# A minibinder against a phage protein from Uwajimavirus PLgW1

Target, a Uwajimavirus PLgW1 phage protein or possibly one domain of it: MKKITIENFNGQTVIMARKIISMTDTILTYEPKHETRGAIAIDNNVKVIIEDYEEKRDWFVVCVKSSGFIYAVNEHQFFAQHHVKLLSQPMTETEAKKLVEQLDRTLDVY

Starting binder, a helical design of 86 residues: SDPEFERLIKEVPQELYKMYLAYKEKVEQGGDAREELLKLLDDVEEYEEEAVEEFKERGFNEAQIKELKEVFDLAKTFMRVWLKAL

A model of the two together, with the target as the first chain:
């Protein structure tokens, strides 16, 4: 995981990426967590900071009790959920979303 | 359609999250994760008993009390899953 911080004198933007694809004088191209490609305009007036980042194991898979719908949540989202059953141990976001795909395939078996 | 119930029950998960964050702070400061999580579970059960009694005193019906207990059951399940992961 990469943590990308883009600073200018008005503030900063933080982006989480699986990897950096390329960086030119005017554009940073990266692979977002959930998409294949992201791009951000940069110029000489911005500071770009790229750091290694260890992904936290604070994600979970839940199931809606009434419908059986399965989805992934982080700790903060978990405490806003109602009428769900917890299905998993703590894991990374990537692991949780992969588990949702696996469980959906199993539940869709006729 | 019970605005008092809806207001009060929304506060419970937020308070439970605050209790969970306080537990995480204690562990980050060097507390034993397993020991502190067991204490958190005890505190949550005590809070549940107090909240159920308060909701009954306000006259909420059995379905509303069951919904309150389900909020606590979900939080305790979350914490027990963490306990097994330690």
């Amino acid at each position: 995981m990469k943590k990308i911080t883009i600073e200018n004198f008005n503030g900063q933007t933080v982006i989480m990426a699986r990897k950096i694809i390329s960086m030119t004088d005017t554009i940073l191209t990266y692979e977002p967590k959930h998409e294949t490609r992201g791009a951000i305009a940069i110029d000489n007036n911005v500071k770009v900071i790229i750091e290694d980042y260890e992904e936290k194991r604070d994600w979970f898979v839940v199931c809606v009790k009434s419908s059986g719908f399965i989805y992934a949540v982080n700790e903060h989202q978990f405490f806003a959920q109602h009428h769900v059953k917890l299905l998993s141990q703590p894991m990374t976001e990537t692991e949780a979303k992969k588990l949702v795909e696996q469980l959906d395939r199993t539940l869709d078996v006729y | 359609s019970d605005p008092e119930f809806e207001r009060l029950i929304k506060e419970v998960p937020q308070e439970l999250y605050k209790m969970y964050l306080a537990y995480k702070e204690k562990v980050e400061q060097g507390g034993d994760a397993r020991e502190e999580l067991l204490k958190l579970l005890d505190d949550v059960e005590e809070y549940e008993e107090e909240a159920v009694e308060e909701f009954k005193e306000r006259g909420f019906n059995e379905a509303q009390i069951k919904e309150l207990k389900e909020v606590f059951d979900l939080a305790k399940t979350f914490m027990r899953v963490w306990l097994k992961a330690l």

The site on the target combines a helical stretch (E75, H76, F78, F79), strand residues (F60, V84, L86) and loops (R57, D58, K65, Q81, H83, S88, Q89, P90). It offers aromatic and aliphatic side chains alongside charged and polar ones.

All structures and effects on binding here are computed from a model's assessment of the interface, and none is measured. The starting design has no reliably predicted position on the target.

## Helix 1 of the binder

Round 1 tries P13E/K24R in helix 1, and with it predicted binding weakens. The replacements trade a rigid proline for an acid and one positive side chain for another. Neither design docks reliably, so contacts cannot explain the loss, and the starting design stays.

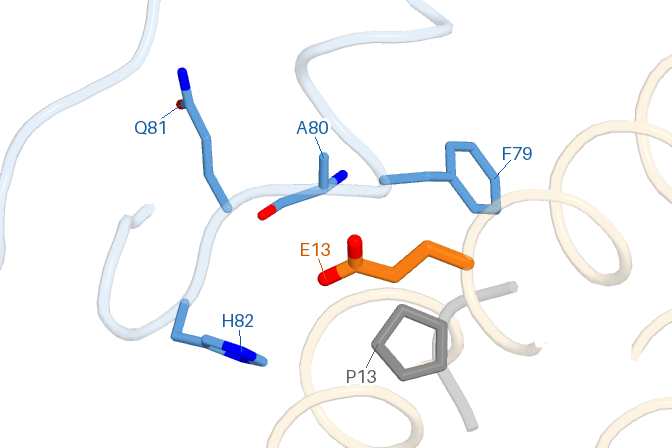
Binder replacement P13E with target F79, A80, Q81 and H82; close-ups show the old side chain in gray, the new one in orange and target residues in blue. Here and below, any dashes link polar atoms that lie close in one sampled model; only those that persist from model to model count as bonds in the text.

In round 2 the P13D variant, set against the starting design, is predicted to be a weaker binder. Again there is no trustworthy pose to read. This replacement comes alone, however, so the cost belongs to putting aspartate in place of proline, and it is dropped.

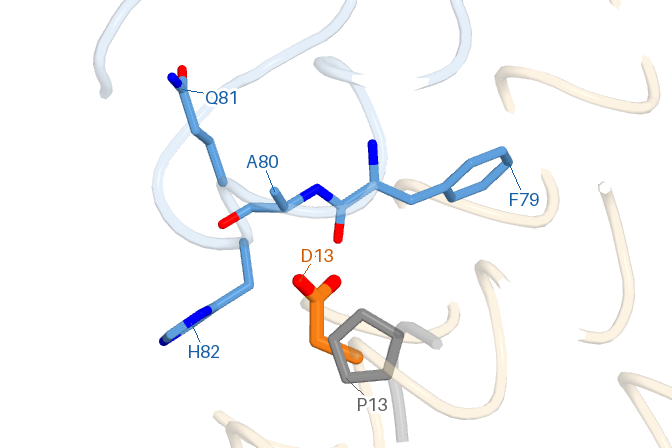
Binder replacement P13D with target F79, A80, Q81 and H82.

In the L16F/K24H variant of round 3, predicted recognition of the target is poorer. Helix 1 gains a bulkier aromatic side chain and exchanges a long, positive lysine for a shorter, mostly neutral histidine. Placement remains uncertain, neither change can be singled out, and both are set aside.

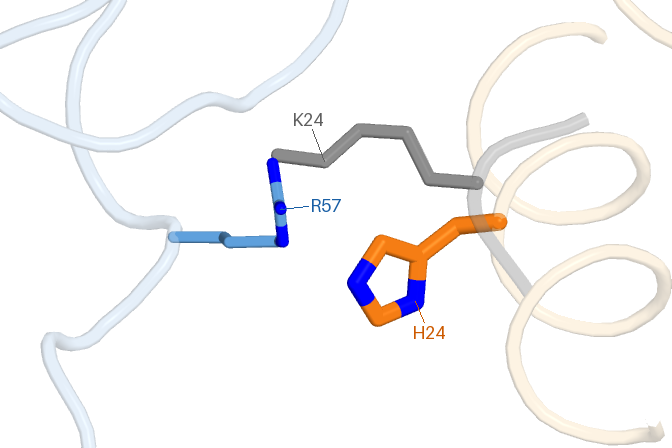
Binder replacement K24H with target R57.

## Helix 3 of the binder

Round 4's E67D/F78H form of the binder is expected to grip the target less tightly than the starting design. In helix 3, an acid is shortened and a hydrophobic ring becomes a smaller, polar one. No dependable contacts are available to explain the result, and the pair is not kept.

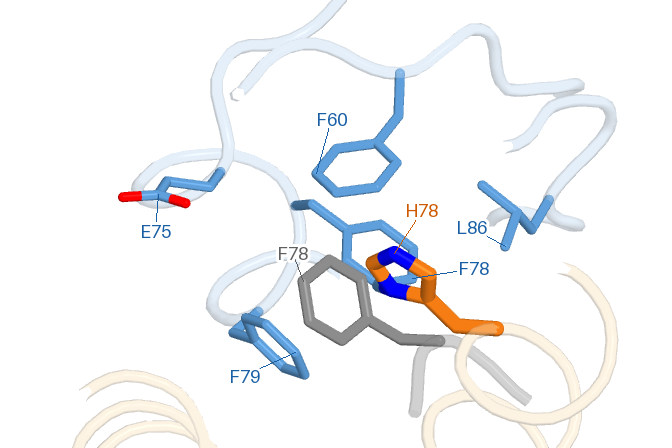
Binder replacement F78H with target F60, E75, F78, F79 and L86.

With L16W/F78W in round 5, modelled binding goes down. Helices 1 and 3 each receive a tryptophan, the largest side chain. The bulk may be hard to accommodate, though without a settled pose that is only a guess. The starting design remains the best so far.

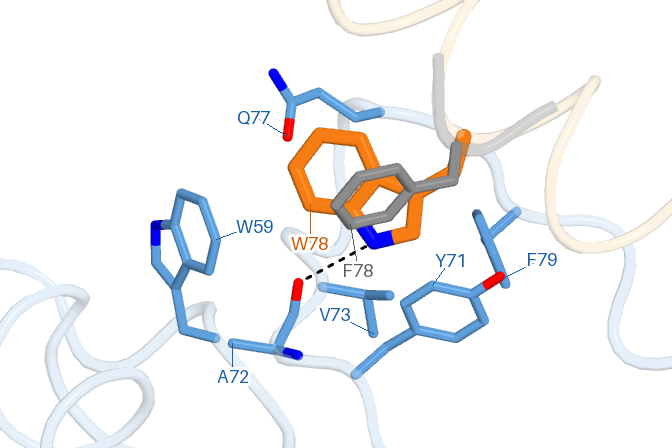
Binder replacement F78W with target W59, Y71, V73 and F79.

Carrying E70F/L74I in round 6, the binder is predicted to be impaired relative to the starting design. Helix 3 swaps an acid for an aromatic ring, and a leucine for its beta-branched isomer. The added hydrophobic surface yields no defined docking position, and the pair is discarded.

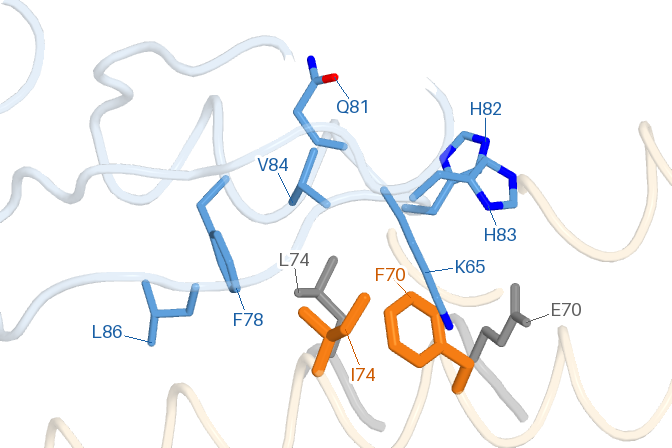
Binder replacements E70F/L74I with target K65, F78, H83, V84 and L86.

With E67D/A85V in round 7, predicted binding holds about steady. The shorter acid and the larger hydrophobic group lie toward opposite ends of helix 3. The binder's placement is unresolved before and after, and neither is carried forward.

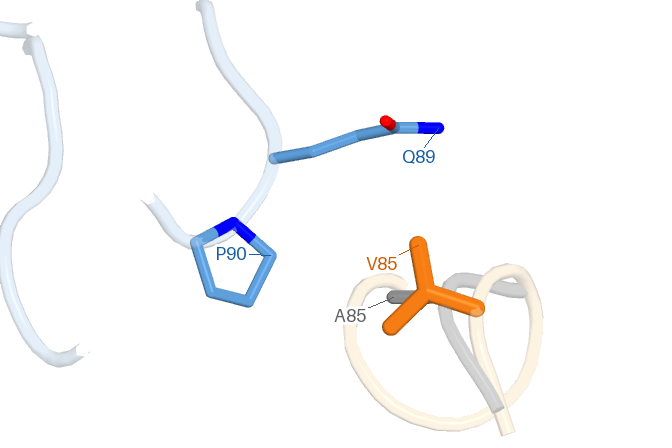
Binder replacement A85V with target Q89 and P90.

In round 8 the T77S/F78L variant, set against the starting design, is predicted to be a stronger binder. A well-defined pose now appears: binder L78 nestles against target F60, F78 and F79, while binder S77 grazes target F78 and L86. Leucine stays hydrophobic but may fit among those rings more easily than phenylalanine, and serine frees the room taken by threonine's methyl group. Their separate contributions are unknown. The variant becomes the best design so far.

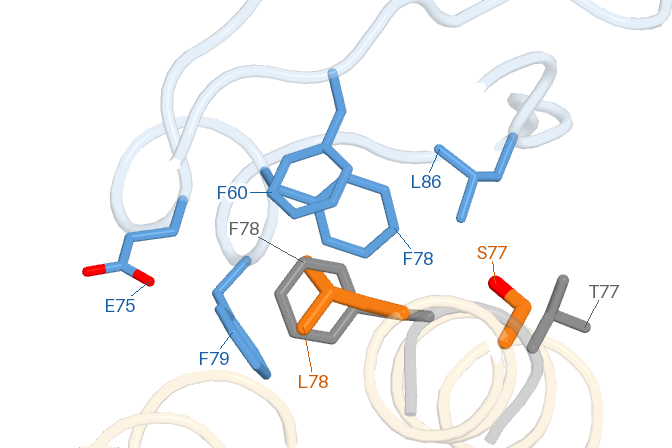
Binder replacements T77S/F78L with target F60, F78, F79 and L86.

In round 9's L74F variant, predicted recognition of the target is far poorer. Binder L74, one helical turn from L78, rests against target F78 and V84, and with phenylalanine there the defined pose is lost. A plausible reading is that this spot has room for leucine but not for a broad, rigid ring. L74 stays.

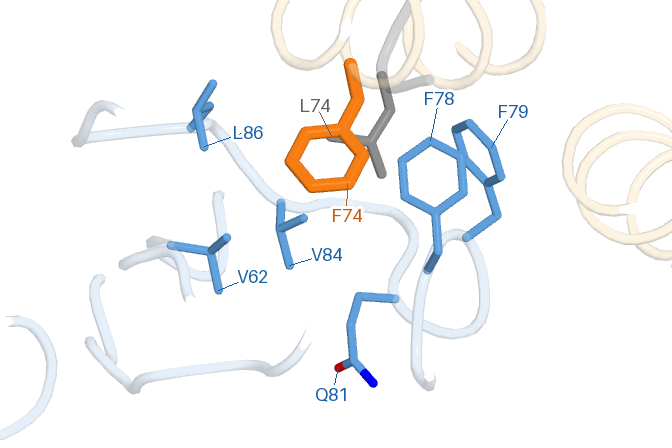
Binder replacement L74F with target V62, F78, V84 and L86.

## Helix 1 and the C-terminal part of helix 3

Round 10's P13D form, now built on T77S/F78L, is expected to grip the target far less tightly. Binder P13 only brushes target F79 and H82, yet its replacement leaves no reliable pose. Such light contact hardly explains so large a loss. Proline may shape helix 1, or a charge may be unwelcome beside the target's phenylalanine. P13 is retained.

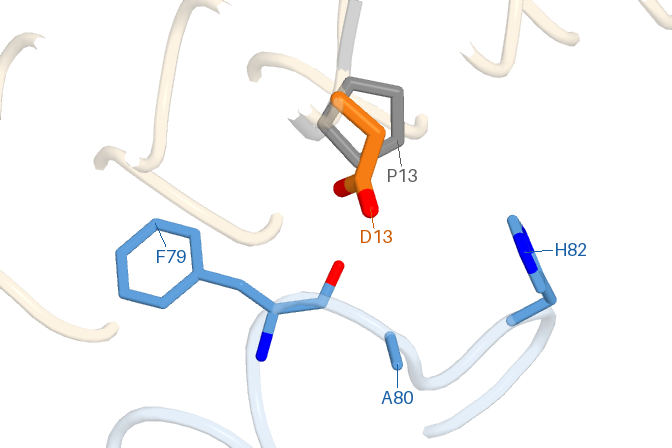
Binder replacement P13D with target F79, A80 and H82.

With A85R in round 11, modelled binding goes up. Binder A85, near the end of helix 3, lies against target P90. Arginine keeps that contact but brings its positive charge close to target R57, and binder V81 loses its packing against target F60. These changes look unfavorable and do not account for the gain. R85 joins the best design so far.

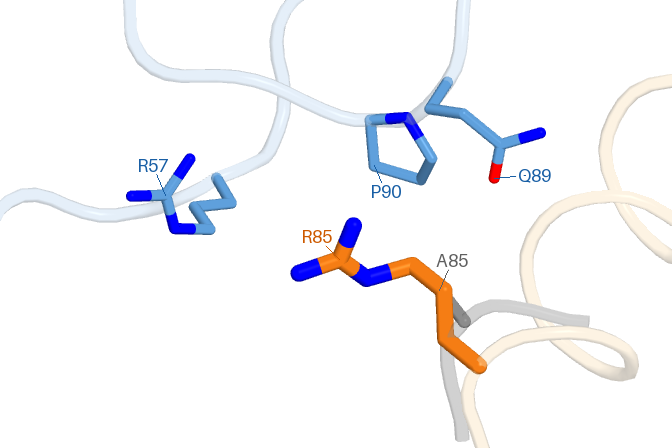
Binder replacement A85R with target R57, Q89 and P90.

Carrying P13D in round 12, the binder is predicted to be severely impaired relative to the best design so far. Binder P13 has only a glancing contact with target F79, and with aspartate the complex again becomes uncertain. The arginine on helix 3 does not make this replacement tolerable, so proline stays.

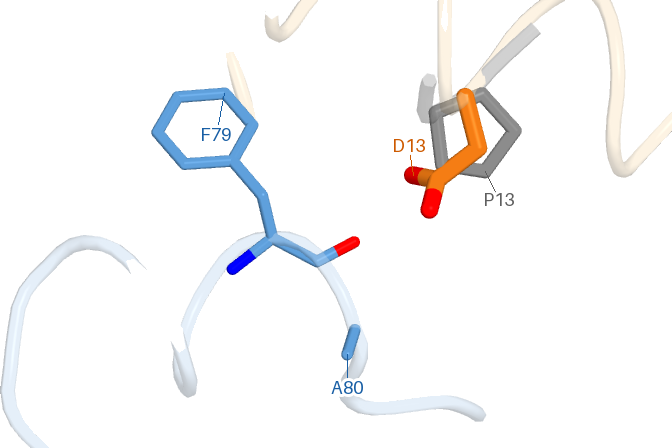
Binder replacement P13D with target F79 and A80.

With D43E/W82R in round 13, predicted binding improves. Binder W82 in helix 3 leans on target R57 and P90. Its successor R82 keeps the P90 contact, donates a hydrogen bond to the backbone of target R57 and forms a salt bridge with target E75. Binder M79 also gains packing against target F79.

Arginine seems suited to this mixed surface, since its aliphatic stem can pack while its charged tip meets polar partners. Binder position 43, in helix 2, has no lasting target contact as either acid. W82R is therefore the likelier cause, but it is not tested alone, and both replacements are carried forward.

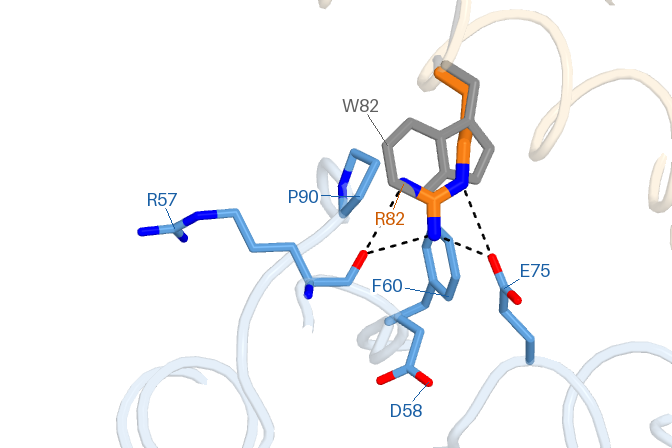
Binder replacement W82R with target R57, D58, F60, E75 and P90.

In round 14 the R85A variant, set against the best design so far, is predicted to be a stronger binder. By now binder R85 has a hydrogen bond to target Q89. Alanine gives that up but still meets target P90, and binder V81 regains its contact with target F60.

This reverses round 11, so the preference at position 85 appears to depend on the rest of the binder. With R82 one turn away, another arginine may add crowding or excess positive charge, and the restored packing may be worth more than the hydrogen bond. A85 is kept.

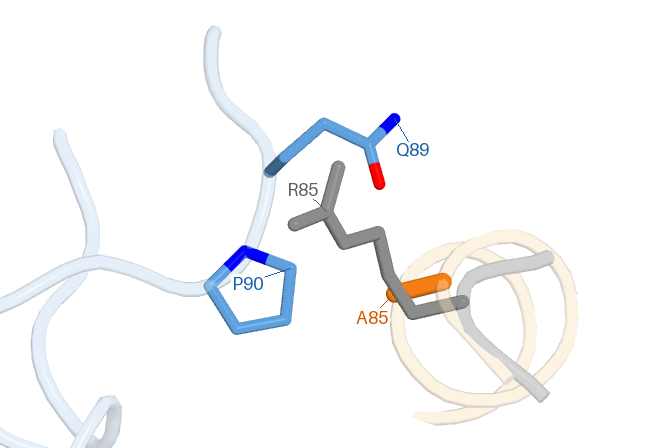
Binder replacement R85A with target Q89 and P90.

## The rim near target F79 and H83

In the P13D/D32E variant of round 15, predicted recognition of the target is far poorer. Beforehand, binder P13 skims target F79 and the binder's loop residue D32 makes no consistent target contact. Afterward, the binder cannot be placed with confidence. P13D alone causes similar losses in earlier rounds and is the probable culprit, leaving the effect of D32E unknown. Neither is adopted.

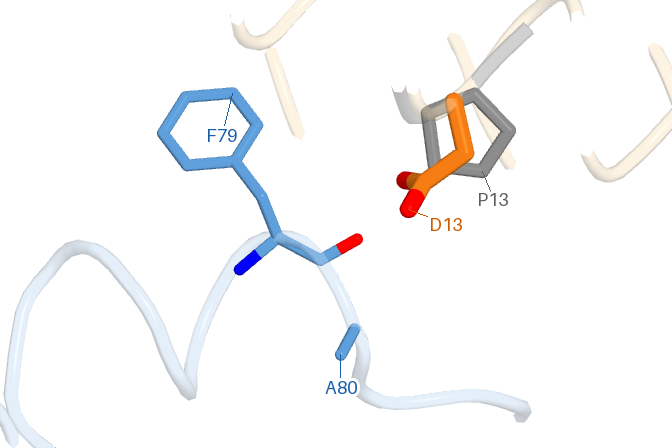
Binder replacement P13D with target F79 and A80.

Round 16's E67N form is expected to grip the target about as tightly as the best design so far. Binder E67, early in helix 3, sits against target H83, which the shorter, neutral asparagine only just reaches. Neither the charge nor the closer contact seems to contribute much, and E67 stays.

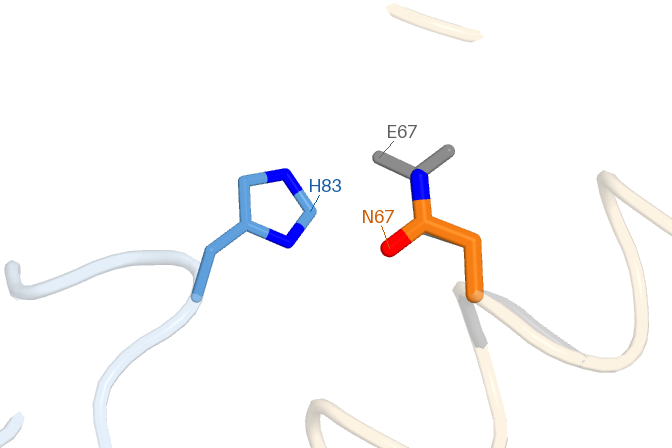
Binder replacement E67N with target H83.

## The whole interface

The best design overall is that of round 14, which carries D43E/T77S/F78L/W82R. It has a confidently modelled interface and is predicted to bind far better than the start.

Final binder: SDPEFERLIKEVPQELYKMYLAYKEKVEQGGDAREELLKLLDEVEEYEEEAVEEFKERGFNEAQIKELKEVFDLAKSLMRVRLKAL

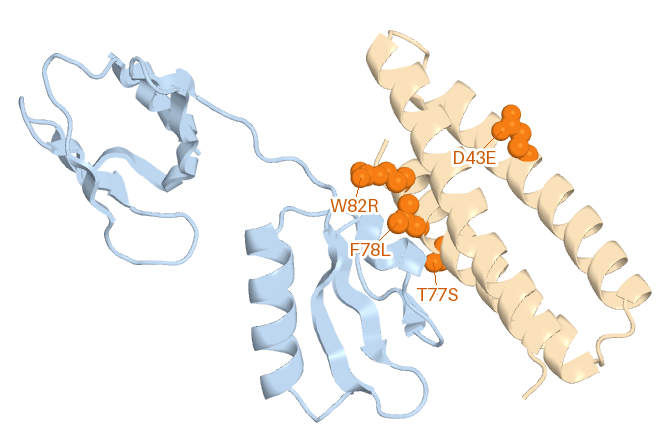
The final complex, with the target in pale blue, the binder in pale orange and side chains that differ from the start as orange spheres.

The predictions favor a face of helix 3 built from modestly sized, mostly hydrophobic side chains. Binder L74, S77, L78, M79 and V81 together cover target F60, F78, F79, V84 and L86. Leucine is preferred to phenylalanine at binder position 74, and serine with leucine is the best pairing tried at 77 and 78. Further along, the favored combination is an arginine at 82, reaching target E75 and the R57 backbone, with a small alanine at 85 against target P90.

Helix 1 completes the modelled interface. Binder L16, Y17 and Y20 gather around target F79, with Y17 also meeting target H76. Target E75 takes a hydrogen bond from binder Y20 and a salt bridge from binder K24. This suggests hydrophobic and aromatic side chains near F79 and donors or positive charge near E75, although none of these binder positions is tested alone.

The predictions argue most strongly against aspartate in place of binder P13 and phenylalanine at 74. Variants with glutamate at 13, or histidine or tryptophan at 78, also fare worse, though each carries a second replacement. Once the binder has R82, another arginine at 85 is best avoided.